# Shaping a nanobody against ribosomal protein L7A

A surface that mixes aromatic rings with amides and carboxylates poses a double problem: a binder must cover the nonpolar groups while compensating the polar ones for the water they lose. A largely helical site on ribosomal protein L7A from Hamiltosporidium presented such a surface to a nanobody.

Target sequence: MKQTLESDIFDIKKLEKEQSDKILNILKDSNSYLTTYNQLMNIYEDIHGKRVSYIFVCQDDIQHTFIFQHLPLFARHYNIKLYKFPKGTQKVIEKICNKKFVNIISIFKDDPITVKIEKIFLL

Starting nanobody: QVQLQESGGGLVQAGGSLRLSCTTSGRTSLIGQVSWFRQAPGEEREFVGAINTTGGSTYYADSVKGRFTISRDNAKNTFYLQMNSLKTEDTAVYYCAATFRFDVRRAEDFRYWGQGTQVTVSS

Co-folded model of the target and the binder:
Amino acid sequence: MKQTLESDIFDIKKLEKEQSDKILNILKDSNSYLTTYNQLMNIYEDIHGKRVSYIFVCQDDIQHTFIFQHLPLFARHYNIKLYKFPKGTQKVIEKICNKKFVNIISIFKDDPITVKIEKIFLL
Amino acid sequence: QVQLQESGGGLVQAGGSLRLSCTTSGRTSLIGQVSWFRQAPGEEREFVGAINTTGGSTYYADSVKGRFTISRDNAKNTFYLQMNSLKTEDTAVYYCAATFRFDVRRAEDFRYWGQGTQVTVSS
């Protein structure tokens, strides 16, 4: 019961391809976001730390399930909008970020790109 | 945001066994990893072992592999360090520590600490 209920409640919503493409274009024009899980956790361990508005993950591109099991509970607790990119997106993100092994993108609440991202979901 | 309390320390003869407990409170659902460290007089804190709270995977320092086991009580936010085949060099203050992060082992990687419990192994 516990595992089934948690899985159903905390499944990560997948971005539509059009939404994903628009988000990727926004990311190309900025480098002000976090790109690792531990960076995100580190800021949240500080009660006075910066906060994020959105988390985007490459769940379908990687095998490490323990991060993605914890993250929905974390996002729910802090009222963060959590989505996953379609399969195949991780390599594009790594090129955009010029970094290897990027599987998570966290957008700061006070960053101007939050407004651009919000518009993608309002229509 | 997380509080930890160790218990179960004491005096034990070499070759004996002892089980330490770490009771967690506060935002315990956000804990990604619980780790045990130890510190002998005049030494730096030494990593002993860790458990990832998602999936329950464990890993240990080479000096304790095969002798020490970390486990979790499913019904409580309590973590255990079972220490078997104790040696005099295991004498130390033992600490439990917690972080929202995963797969970290340096003391600097942990935000939340217990106060420690003394383990003394006599010959």

All structures were computer models, and all effects on binding were predicted from them rather than measured. Numbering is sequential along each chain and follows no antibody scheme.

At the start, the binder's CDR1 loop lay against target His70, Phe74, His77 and Tyr78, while CDR2 met Phe66 and Gln69. CDR3 ran along the target from Tyr37 to Asp46 and also reached Phe66 and Ile67. Each mutation was made on the running best, initially this starting design.

1. Carrying threonine in place of Arg101, the binder was predicted to be greatly impaired in binding relative to the running best. This CDR3 arginine had rested against target Asn38 and Met41, and without it the binder found no reliable placement. Threonine is short, branched and neutral, so lost reach or lost charge could have been responsible.

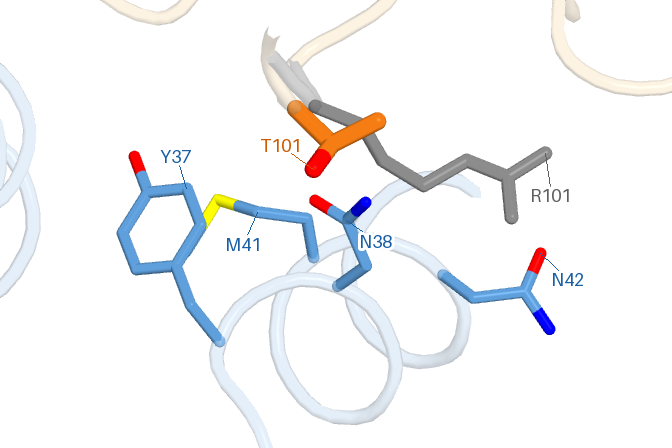
Threonine (orange) in place of binder Arg101 (gray), overlaid on the earlier pose, with target Asn38, Met41 and Asn42 (blue). In every panel, a dashed line is a polar contact in that particular model; the description keeps to bonds found in a majority of the models.

2. The binder with glutamine in place of Arg101 was expected to bind far less avidly than the running best. Again no dependable pose emerged. Glutamine keeps much of arginine's flexibility and can donate hydrogen bonds, which suggested that these properties alone were insufficient beside target Asn38 and Met41. Arg101 stayed.

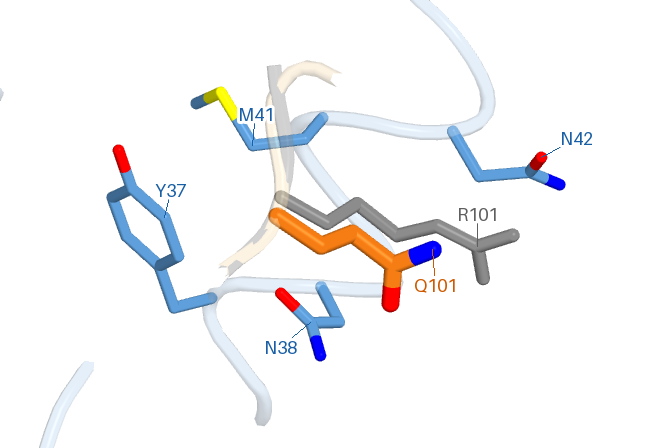
Glutamine in place of binder Arg101, overlaid on the earlier pose, with target Asn38, Met41 and Asn42.

3. With leucine installed in place of Arg27, the design was predicted to be a superior binder, and it became the running best. In CDR1, the arginine had leaned on target His77 and hydrogen-bonded to it, whereas leucine only grazed His77 and Tyr78. The contacts therefore did not explain the gain. Possibly a compact, neutral side chain cost less to hold beside these rings than a flexible, strongly hydrated one.

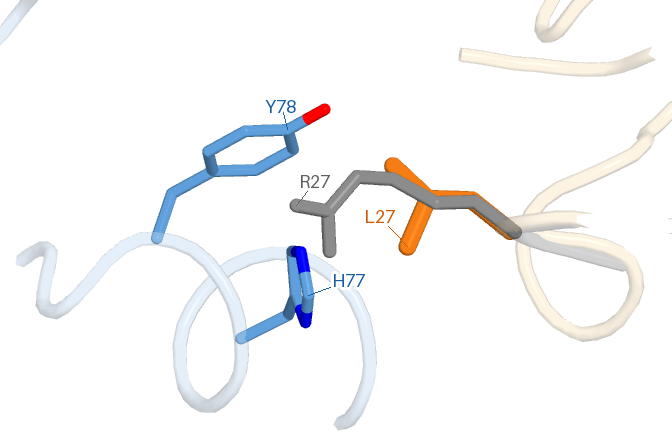
Leucine in place of binder Arg27, with target His77 and Tyr78.

4. The modelled interface with asparagine in place of Phe100 was much less stable than that of the running best. The CDR3 phenylalanine had pressed against target Met41 and Glu45, with its backbone hydrogen-bonded to Glu45. The mutant could not be positioned with confidence. Asparagine offers the same backbone groups, so the likely loss was the broad nonpolar face of the ring.

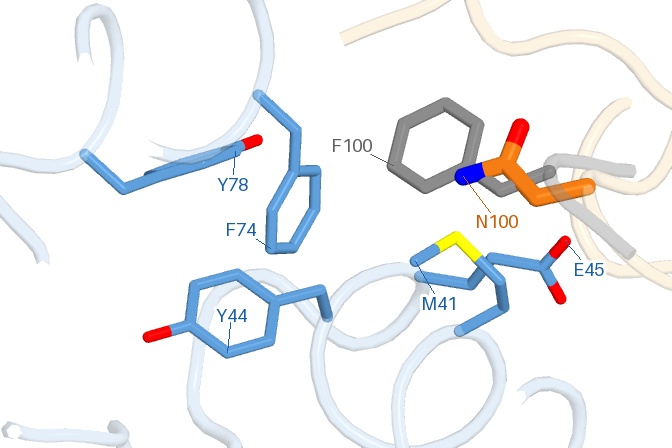
Asparagine in place of binder Phe100, with target Met41, Tyr44, Glu45, Phe74 and Tyr78.

5. Carrying phenylalanine in place of Arg111, the binder was severely impaired in computed binding relative to the running best. Arg111, in CDR3, had lain against target Glu45 and Asp46, and its replacement left the binding geometry uncertain. Although no salt bridge had been modelled there, a cation probably suited this acidic pair better than a hydrocarbon ring did.

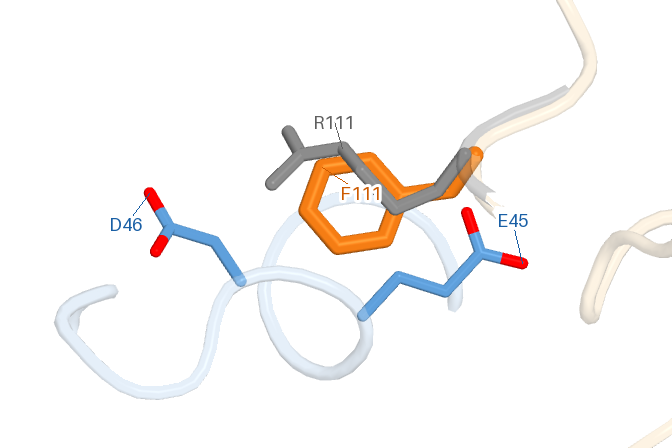
Phenylalanine in place of binder Arg111, overlaid on the earlier pose, with target Glu45 and Asp46.

6. The binder with phenylalanine in place of Leu30 was expected to bind more avidly than the running best, and the mutation was carried forward. Both CDR1 side chains nestled against target Leu73, Phe74, His77 and Tyr78. The backbone hydrogen bond from this position to target His70 disappeared, as did the contacts of binder Arg101 with Met41 and of binder Phe102 with Phe66 and His70. A better fit of the larger ring to this mostly aromatic patch presumably outweighed those losses.

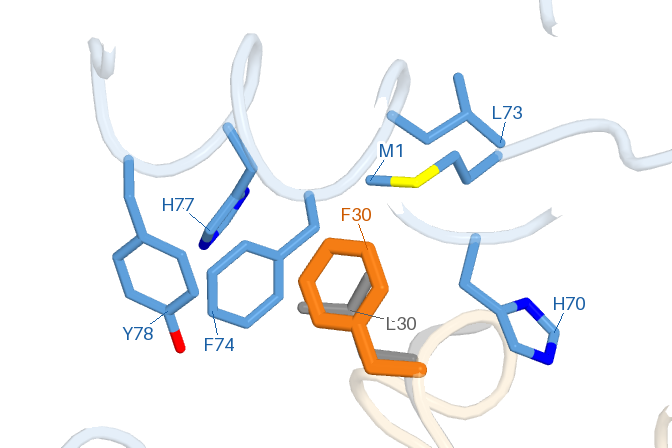
Phenylalanine in place of binder Leu30, with target His70, Leu73, Phe74, His77 and Tyr78.

7. With serine installed in place of Thr54, the design was predicted to be a roughly equivalent binder, and threonine was retained. This CDR2 threonine had sat against target Phe66 and His70. Serine, which lacks the methyl group, instead hydrogen-bonded to the backbone of Phe66. Elsewhere, binder Gln1 lost its hydrogen bonds to target Tyr78 and the Tyr44 backbone. The gains and losses apparently balanced.

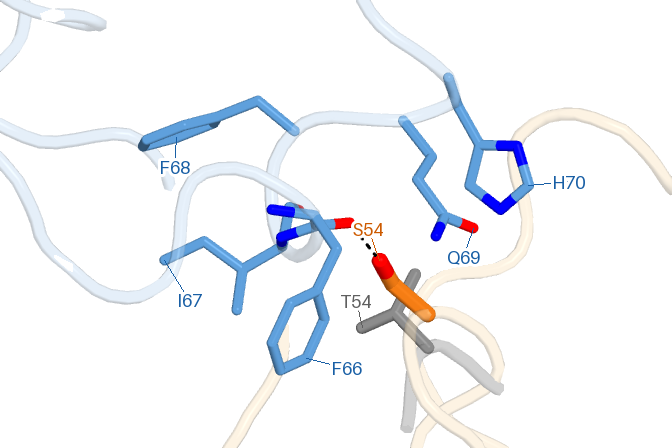
Serine in place of binder Thr54, with target Phe66, Gln69 and His70.

8. With histidine in place of Ile31, the interface was computed to be far less stable than before. The CDR1 isoleucine had made only glancing contact with target His70, yet the mutant had no convincing bound arrangement. So slight a contact could not account for the result. Isoleucine may have supported the shape of the loop, or the more polar ring may have fitted poorly.

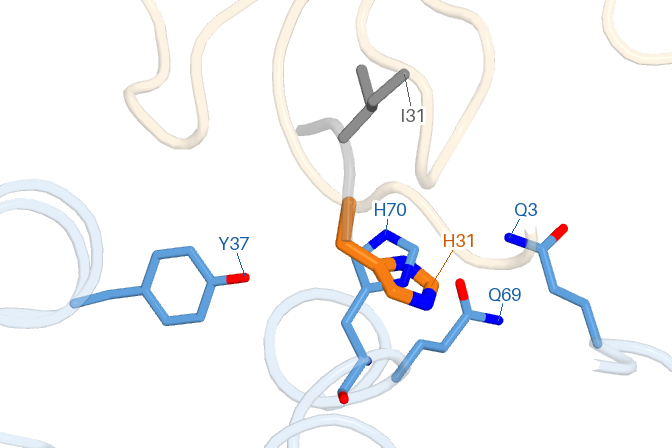
Histidine in place of binder Ile31, overlaid on the earlier pose, with target Tyr37, Gln69 and His70.

9. Carrying histidine in place of Ser29, the binder was essentially unchanged in predicted binding, and the running best stood. Either residue hydrogen-bonded to target His70 through the CDR1 backbone, which probably explained why the side chain mattered little. Binder Arg101 also gained contact with target Asn42, without evident benefit.

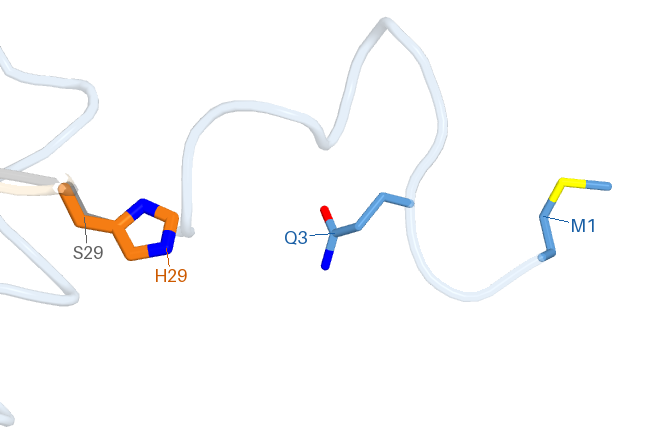
Histidine in place of binder Ser29, with target Met1 and Gln3.

10. The binder with serine in place of Gly55 was expected to bind about as avidly as the running best, and was not kept. The CDR2 glycine had just brushed target Phe66, and serine made no persistent contact with the target. Binder Arg101 again reached target Asn42. Position 55 seemed to lie at the rim of the interface, where a small side chain was tolerated.

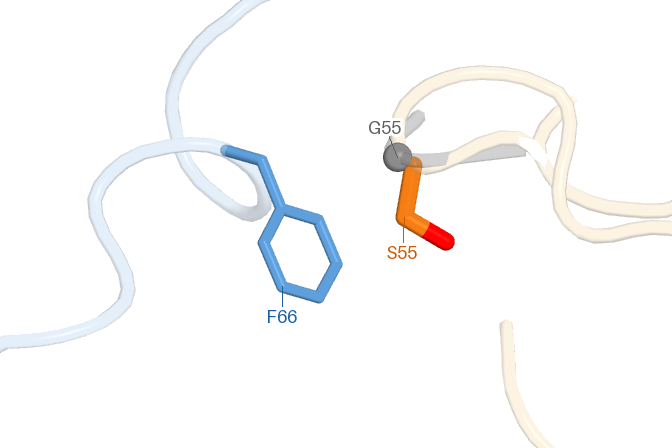
Serine in place of binder Gly55, with target Phe66.

11. With histidine installed in place of Tyr112, the design was modelled as a comparable binder, so tyrosine remained. The CDR3 tyrosine had lain against target Glu45, which the smaller ring scarcely reached. Binder Arg101 gained contact with target Asn42 and a salt bridge to Glu45, while binder Gln1 lost its contact with Ile47 and its hydrogen bond to Tyr78. These changes may have offset one another.

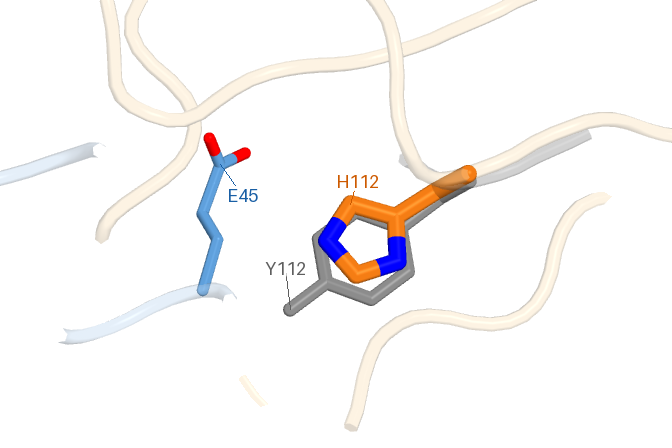
Histidine in place of binder Tyr112, with target Glu45.

12. The predicted interface with leucine in place of Ser29 was about as stable as before, and serine stayed. Leucine made only marginal contact with target His70 and lacked the backbone hydrogen bond, while binder Arg101 once more met target Asn42. Taken with design 9, this suggested that neither the serine side chain nor that hydrogen bond was essential.

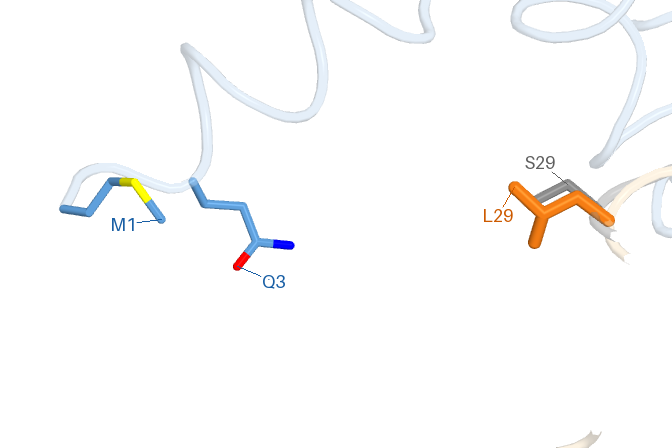
Leucine in place of binder Ser29, with target Met1 and Gln3.

13. Carrying asparagine in place of Arg101, the binder was impaired in predicted binding relative to the running best. By this stage the arginine contacted only target Asn38. Asparagine preserved that contact and added a hydrogen bond to Asn42, but this apparently did not repay the loss of positive charge near Glu45. The contacts did not show why the penalty was milder than with threonine or glutamine, which had been tried on an earlier design.

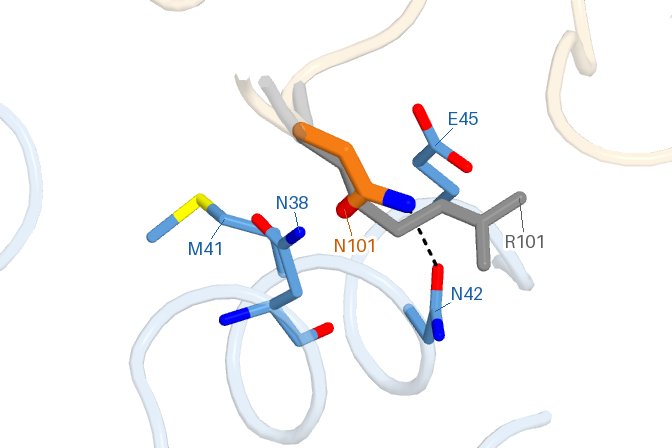
Asparagine in place of binder Arg101, with target Asn38, Met41, Asn42 and Glu45.

14. The binder with lysine in place of Arg101 was expected to bind more avidly than the running best, and it took over that role. Lysine kept the contact with target Asn38, hydrogen-bonded to Asn42 and formed a salt bridge with Glu45. Since every neutral replacement had fared worse, positive charge appeared to matter here. Lysine's compact ammonium group perhaps fitted between these partners more readily than arginine's broad guanidinium group.

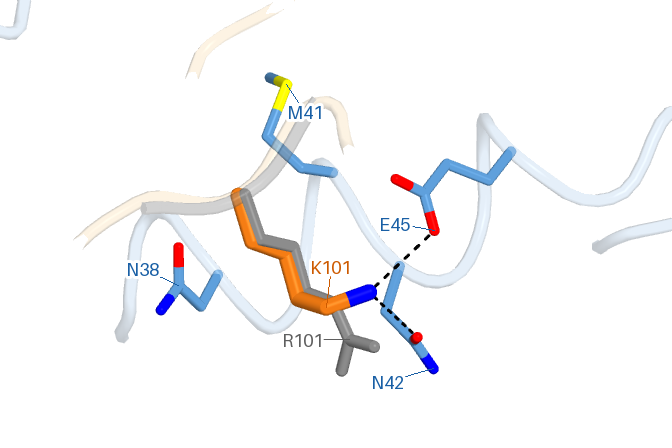
Lysine in place of binder Arg101, with target Asn38, Met41, Asn42 and Glu45.

15. With lysine installed in place of Phe30, the design was predicted to be a far inferior binder. The ring had covered target Leu73, Phe74, His77 and Tyr78, and no trustworthy pose survived its replacement. Both leucine and phenylalanine had been accommodated here, so the likely penalty came from losing nonpolar bulk and burying a charge without a partner.

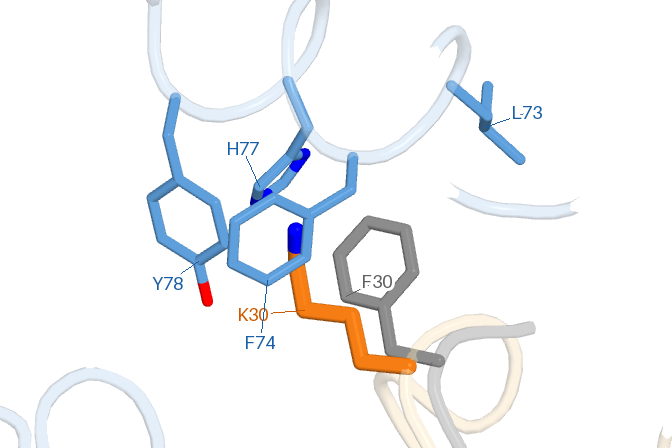
Lysine in place of binder Phe30, overlaid on the earlier pose, with target Leu73, Phe74, His77 and Tyr78.

The best design overall was design 14, with leucine in place of Arg27, phenylalanine in place of Leu30 and lysine in place of Arg101. Its predicted binding was far better than that of the starting nanobody, and its interface was modelled with confidence.

Final nanobody: QVQLQESGGGLVQAGGSLRLSCTTSGLTSFIGQVSWFRQAPGEEREFVGAINTTGGSTYYADSVKGRFTISRDNAKNTFYLQMNSLKTEDTAVYYCAATFKFDVRRAEDFRYWGQGTQVTVSS

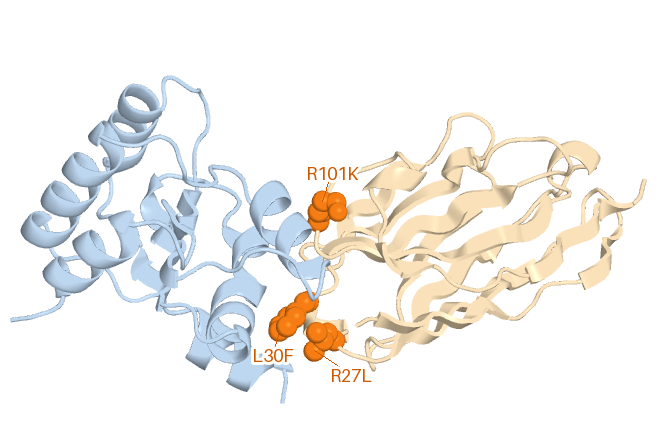
The whole final complex, with the target pale blue, the binder pale orange and the mutated side chains as orange spheres.

The predictions favored a binder anchored through both CDR1 and CDR3. Position 30 called for a large nonpolar side chain against target Leu73, Phe74, His77 and Tyr78, with phenylalanine the best of those tried. At nearby position 27, leucine was preferred to arginine. In CDR3, the favored combination was an aromatic ring at 100 against target Met41, Tyr44 and Glu45, a cation at 101, preferably lysine, reaching Asn42 and Glu45, and arginine at 111 beside Glu45. Binder Gln1, Thr99 and Phe102 also made contacts, but their importance went untested.

Binder positions 29, 54, 55 and 112 tolerated the mutations tried, without gain. The changes to avoid, on these predictions, were lysine at 30, a small polar residue at 100, a neutral residue at 101, phenylalanine at 111, and histidine in place of Ile31, where sparse contact with the target had been no guarantee of tolerance.